# Editing a Minibinder Against a Bacterial SET Domain Methyltransferase

Target, a bacterial SET domain-containing protein-lysine N-methyltransferase: MPIATRGEYWFVKQSKVHGRGLFARTDIPKGATIIEYTGKRMPPDALPDIDEDDPDAHHTVIFTLEDGWLLDAAQGGNAAQFANHSCHPNCETFEENGRIFIRALRKISKGTELVYDYHLHLSGRFKKRWLVDYACYCAARNCRRILLNRKIPSKYIHLI

Starting minibinder, 68 residues: RKLGPDEYLQGVIIYPPNPGEYLVNLFRVRRGDDRRKRPVADARADTLREAVRLAFELRADYEAKLAQ

The binder's first strand paired with the target strand at Ile62 and Thr64. Its second and third strands met the target loop from His119 to Ser123, while its helix covered target Pro48 and Leu70. All structures and binding outcomes here were computed, and none was measured.

## Candidate 1

The first candidate carried Y8H+G11Y+Y15Q. Binder Tyr8 had touched target Glu66 and Glu95, Gly11 had paired with target Thr64, and Tyr15 had met target His58. When assessed, the candidate was predicted to fall far short of the starting design, which remained the current lead.

Tyr11 kept the backbone pairing and reached target Leu70, His8 hydrogen-bonded to target Glu66, and Gln15 stayed against target His58. Binder Gln10 lost its hydrogen bond to target Glu95, so the added bulk may have shifted the strand.

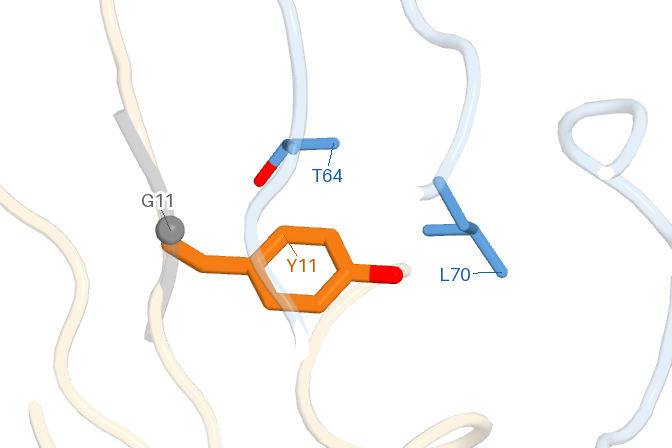
G11Y is shown with the old side chain gray, the new one orange, and target Thr64 and Leu70 blue. In every panel, a dashed line is a polar contact in that particular model; the text follows the consensus of the predictions, so the two can differ.

## Candidate 2

Next came I14H+P16F+P19T. Binder Ile14 had rested against target Val61, Tyr118 and Leu120, both prolines against target Tyr134, and Pro19 also against target Asp133. Introducing the edits increased predicted affinity, and this became the current lead.

His14 hydrogen-bonded to target His59, and Thr19 retained target Asp133. Phe16 reached target His59, Leu120, Tyr134 and Leu147, plausibly burying hydrophobic surface that proline could not cover.

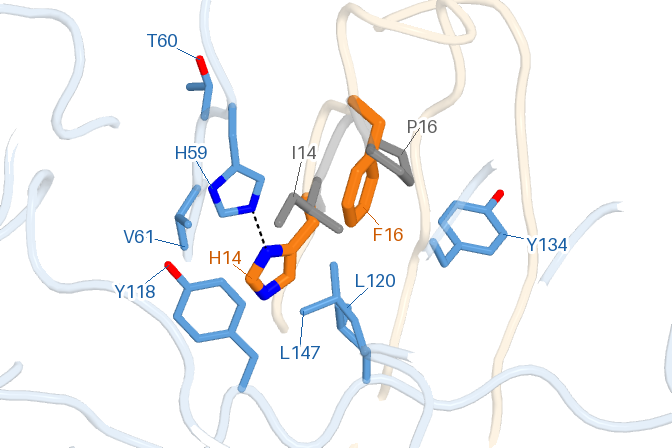
I14H+P16F is shown among target His59, Tyr118, Leu120, Tyr134 and Leu147.

## Candidate 3

Y15H+E21V+D34F changed binder Tyr15, which had touched target Ile50, along with Glu21 and Asp34, which had formed salt bridges to target Arg129 and Arg103, respectively. The computed verdict was reduced binding, and the edits were dropped.

His15 preserved backbone pairing with target Thr60, Val21 only grazed target Tyr134, and Phe34 met target Glu92 and Leu105. The new nonpolar side chains probably could not compensate for the lost salt bridges.

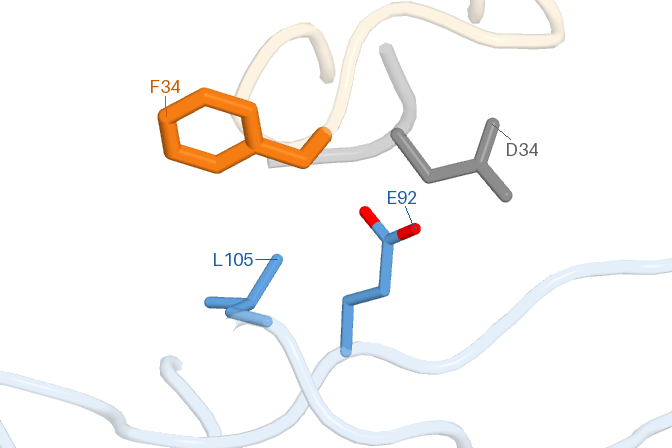
D34F is shown near target Glu92 and Leu105, with the old binder laid onto the new pose.

## Candidate 4

T19A+R35P+K37R altered the binder's loops. Thr19 had touched target Asp133, the Arg35 backbone had hydrogen-bonded to target Glu92, and Lys37 to target Thr93. This candidate was predicted to underperform the current lead and was set aside.

Ala19 and Arg37 kept those partners, but Pro35 lost the backbone bond. Proline lacks an amide hydrogen and restricts loop shape, making it the likeliest cause.

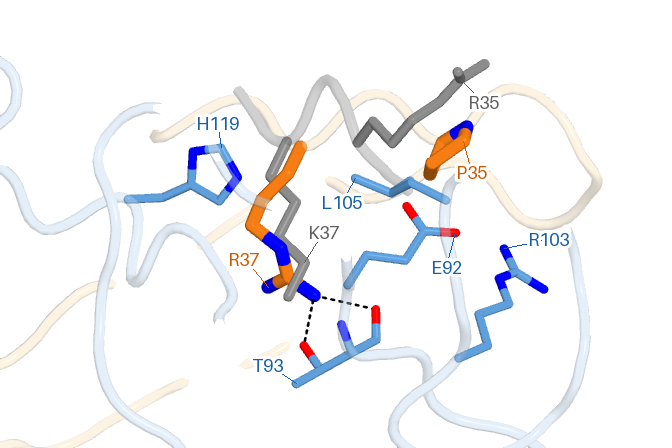
R35P+K37R is shown with target Glu92, Thr93, Leu105 and His119.

## Candidate 5

Before I13F+H14F+R59I, binder Ile13 had paired with target Ile62, His14 had bonded to target His59, and Arg59 to the target's Thr64 backbone. The edits sharply decreased predicted affinity and were discarded.

Phe13 kept the pairing and Phe14 lay against target Val61, Tyr118 and Leu120, but Ile59 scarcely reached target Thr64. Losing side-chain hydrogen bonds at binder positions 14 and 59 may have outweighed the aromatic contacts.

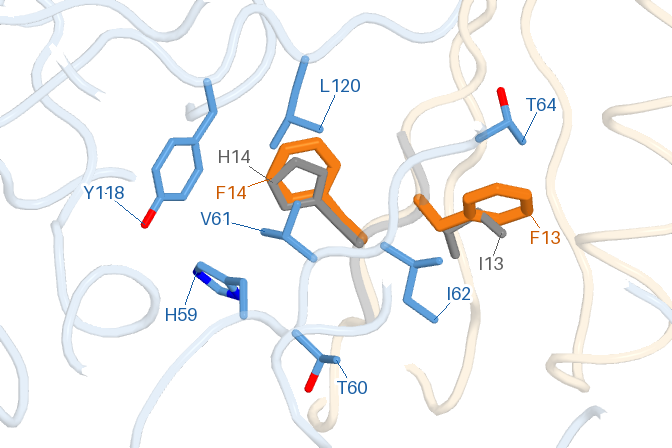
I13F+H14F is shown with target Val61, Ile62, Thr64, Tyr118 and Leu120.

## Candidate 6

H14R+F56K replaced binder His14, beside target His59, Tyr118 and Leu120, and helical Phe56, which had covered target Pro44, Thr64, Gly68 and Leu70. The predicted verdict was improved binding, giving a new current lead.

Arg14 lay along target Val61, Tyr118 and Leu120 and hydrogen-bonded to target Tyr116. Its long aliphatic stem and polar tip appeared to suit this site. Lys56 made only glancing contacts, and its separate effect was unknown.

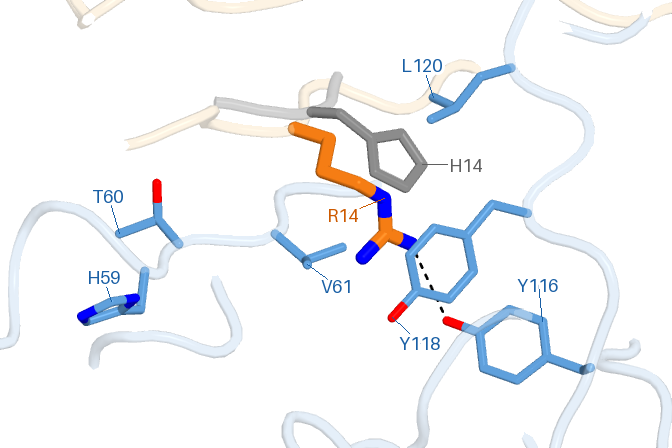
H14R is shown among target Val61, Tyr116, Tyr118 and Leu120.

## Candidate 7

R14I+P39V+D42S changed binder Arg14, bonded to target Tyr116; Pro39, against target His121; and Asp42, against target Leu122 and Ser123. The candidate was predicted to perform like the current lead, which was retained.

Ile14 lost the hydrogen bond but touched target Val61 and Leu120. Val39 still met target His121, and Ser42 kept the hydrogen bonds to target Ser123. Arginine's polar tip therefore seemed dispensable in this combination.

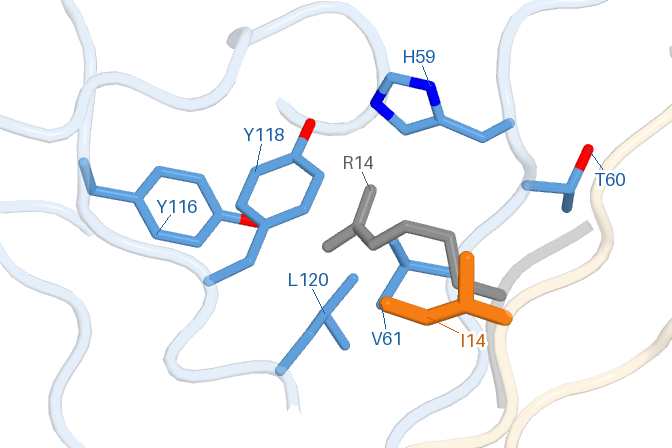
R14I is shown among target Val61, Tyr116, Tyr118 and Leu120.

## Candidate 8

L23Y+V52W enlarged binder Leu23, which had touched target Leu122 and Tyr134, and Val52, which had touched target Leu47 and Pro48. Introducing the pair decreased predicted affinity, and neither edit was kept.

Tyr23 hydrogen-bonded to target Tyr134, while Trp52 spread onto target Met42, Ala46, Ile62 and Leu70. However, binder Glu21 lost its salt bridge to target Arg129. The large rings may have gained local contacts at the expense of overall fit.

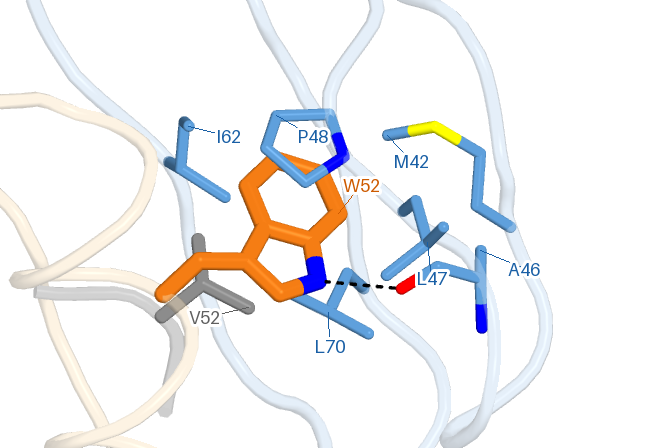
V52W is shown with target Met42, Ala46, Leu47, Pro48, Ile62 and Leu70.

## Candidate 9

Y8H+V52Q revisited binder Tyr8, beside target Glu66 and Glu95, and Val52, beside target Leu47 and Pro48. The computed verdict was essentially unchanged binding, so the current lead stood.

His8 retained both glutamates, while Gln52 touched target Pro48 and bonded to the target's Ala46 backbone. The apparent tolerance of Y8H suggested that G11Y or Y15Q had caused the loss in candidate 1.

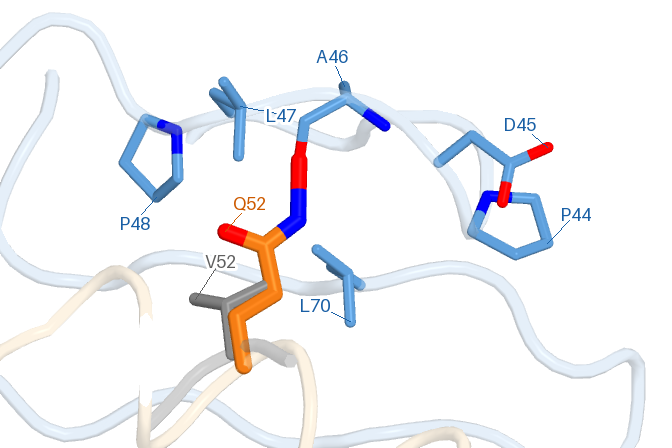
V52Q is shown near target Ala46, Leu47 and Pro48.

## Candidate 10

N25H+R35S+R59W involved several hydrogen bonds. Binder Asn25 had bonded to the target's His121 backbone, the Arg35 backbone to target Glu92 and His119, and Arg59 to target Thr64 and Leu65. Predicted performance resembled that of the current lead, which was kept.

His25 and Ser35 preserved their bonds. Trp59 instead lay across target Thr64, Leu65 and Glu66, perhaps compensating with surface contact that the smaller Ile59 had not supplied.

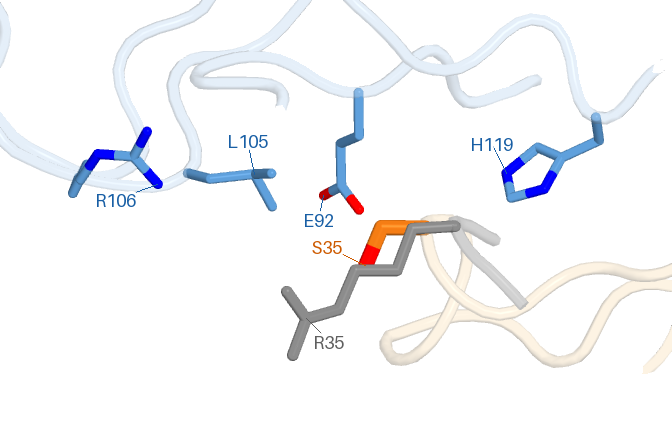
R35S is shown with target Glu92, Leu105, Arg106 and His119.

## Candidate 11

G11R+L23A+N25Y changed binder Gly11, paired with target Thr64; Leu23, against target Leu122 and Tyr134; and Asn25, bonded to target His121. These edits greatly decreased predicted affinity and were rejected.

The binder could not be placed reliably, so its new contacts were unknown. Both replacements of Gly11 had now accompanied large losses, suggesting little room there, although neither was tested alone.

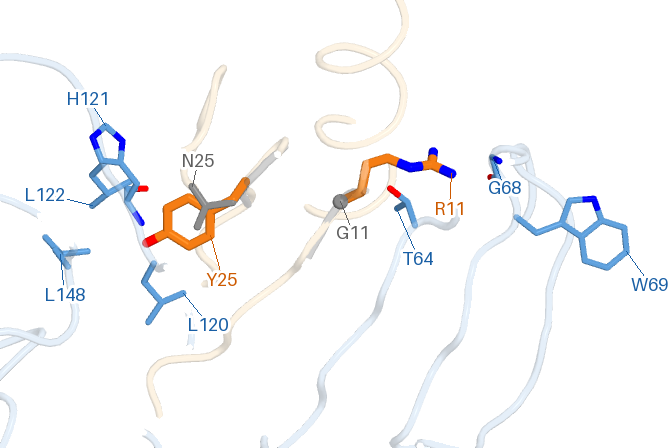
G11R+N25Y is shown near target Thr64, Trp69, Leu120 and His121, with the variant laid onto the earlier design's pose.

## Candidate 12

Before R14A+N25L+R44A, binder Arg14 had reached target Val61, Tyr116, Tyr118 and Leu120, Asn25 had bonded to target His121, and Arg44 had touched target Leu122. The predicted verdict was greatly reduced binding, and the current lead stood.

Both alanines hardly reached the target. Leu25 touched target Leu120 and His121 but offered no side-chain hydrogen bond. That loss and the space vacated at binder position 14 were plausible causes.

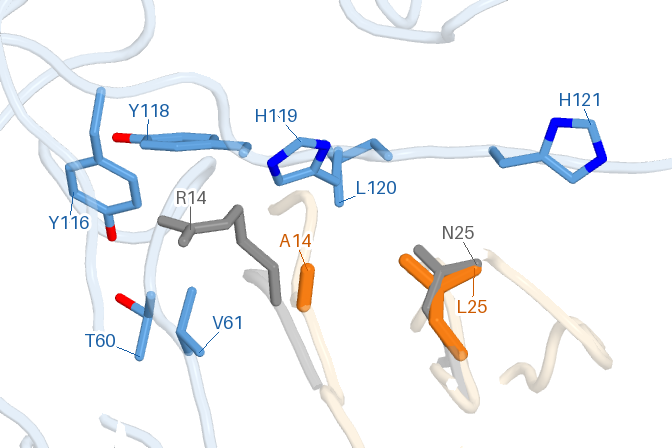
R14A+N25L is shown with target Val61, Tyr116, Tyr118, Leu120 and His121.

## Candidate 13

N25P+D42P+L48M replaced binder Asn25 and Asp42, bonded respectively to target His121 and Ser123, and Leu48, against target Pro48, Ile50 and Ile62. The candidate was predicted to underperform the current lead and was dropped.

Both prolines touched the target loop without hydrogen-bonding to it, while Met48 exchanged target Ile62 for Leu47. The missing bonds, together with proline's poor fit in strands, probably contributed.

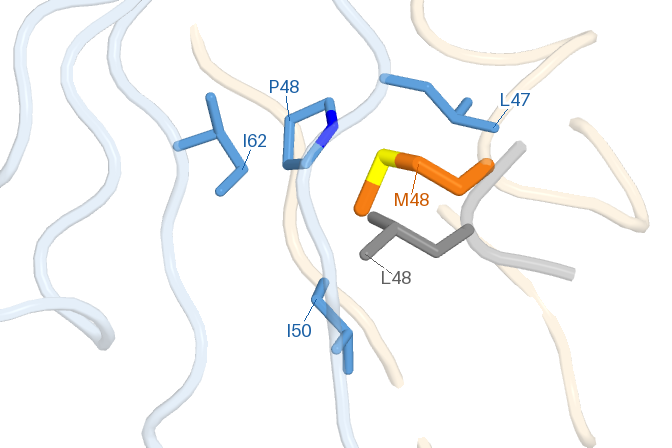
L48M is shown with target Leu47, Pro48, Ile50 and Ile62.

## Candidate 14

T19A+L23V+R44T shortened binder Thr19, beside target Asp133; Leu23, against target Leu122 and Tyr134; and Arg44, against target Leu122 and near target Arg129. Introducing them increased predicted affinity, and this became the current lead.

Ala19 added target Tyr134, and Val23 added target Leu120. Thr44 kept target Leu122 while removing a positive charge near target Arg129. Better fit and less repulsion may both have helped, but no edit was isolated.

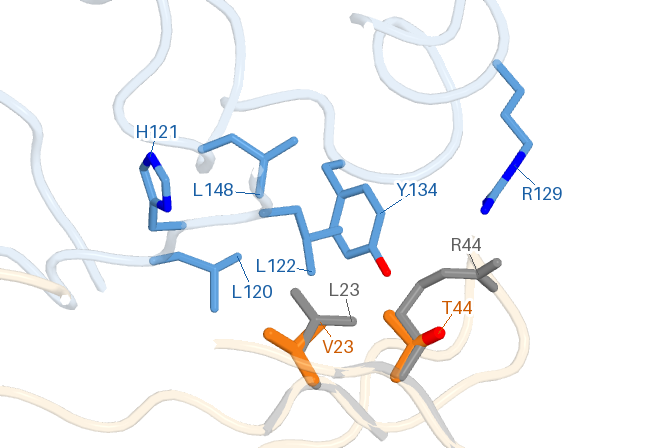
L23V+R44T is shown with target Leu120, Leu122, Arg129 and Tyr134.

## Candidate 15

R14S+N18R+A19Y changed binder Arg14, which had engaged target Val61, Tyr116 and Tyr118, and Asn18 and Ala19, both beside target Asp133. The computed verdict was much weaker binding, and the edits were discarded.

Ser14 only brushed the target, Arg18 found no stable partner, and Tyr19 met target Arg129 and Asp133. As with alanine, a short side chain at binder position 14 probably left its site underfilled.

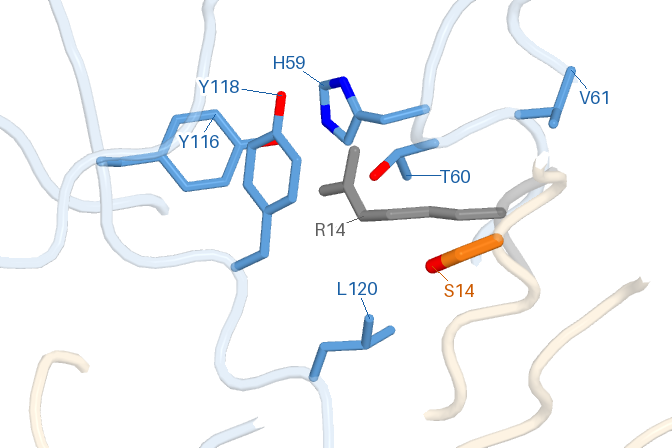
R14S is shown among target His59, Thr60, Val61, Tyr116 and Tyr118.

## Candidate 16

F16Y+Y22E+R35E altered binder Phe16, against target Leu120, Tyr134 and Leu147; Tyr22, bonded to target His58; and Arg35, bonded to target Glu92 and His119. The candidate was predicted to perform like the current lead and was not adopted.

Tyr16 kept the same partners, and Glu22 bonded to target His59 instead. Glu35 preserved the backbone bonds despite lying near target Asp117, which may explain why charge reversal was tolerated.

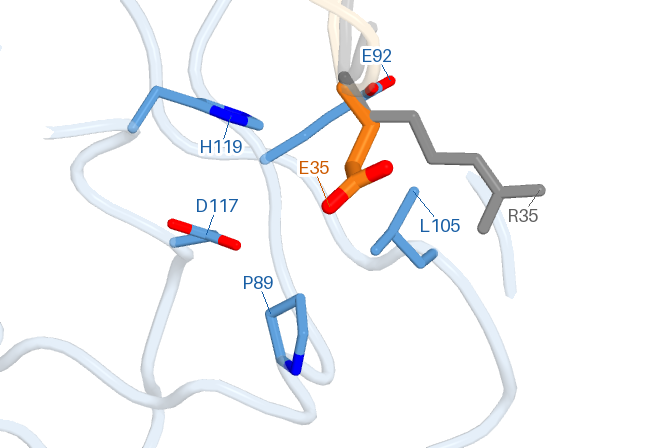
R35E is shown with target Glu92, Leu105, Asp117 and His119.

## The resulting design

Candidate 14 was the best overall and was predicted to bind far better than the start. It accumulated the edits of candidates 2, 6 and 14, amounting to I14R+P16F+P19A+L23V+R44T+F56K.

Final sequence: RKLGPDEYLQGVIRYFPNAGEYVVNLFRVRRGDDRRKRPVADATADTLREAVRLAKELRADYEAKLAQ

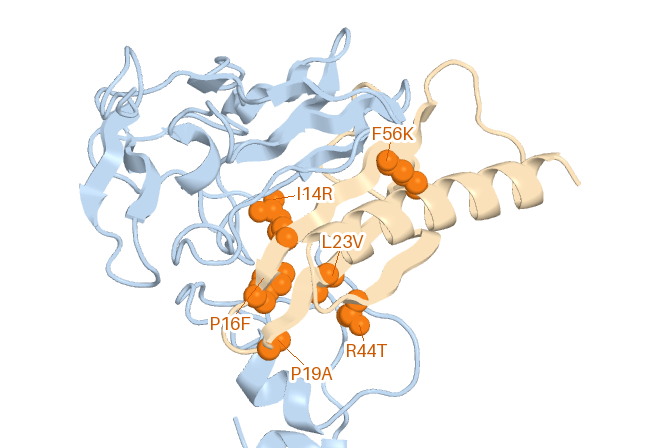
The final complex is shown with the target pale blue, the binder pale orange, and side chains differing from the start as orange spheres.

## What the predictions favored

Because edits always came in groups, preferences at single positions remained inferences. The predictions favored a binder strand paired through Gly11 and Ile13 with target Thr64 and Ile62. Binder position 14 suited a side chain large enough to reach target Val61, with arginine or isoleucine serving comparably. Position 16 suited phenylalanine or tyrosine against target Leu120, Tyr134 and Leu147.

Around this strand, the favored binder had compact Ala19 and Val23, an uncharged residue at 44, and acidic residues at 21 and 34 facing target Arg129 and Arg103. It hydrogen-bonded to target His121 through asparagine or histidine at 25, and to target Ser123 through aspartate or serine at 42. Binder position 35 appeared to work mainly through its backbone, while 59 accepted arginine or tryptophan.

The predictions disfavored binders with bulk at 11, very short side chains at 14, nonpolar replacements at 21 and 34, proline at 25, 35 or 42, or large rings at 23 and 52 together.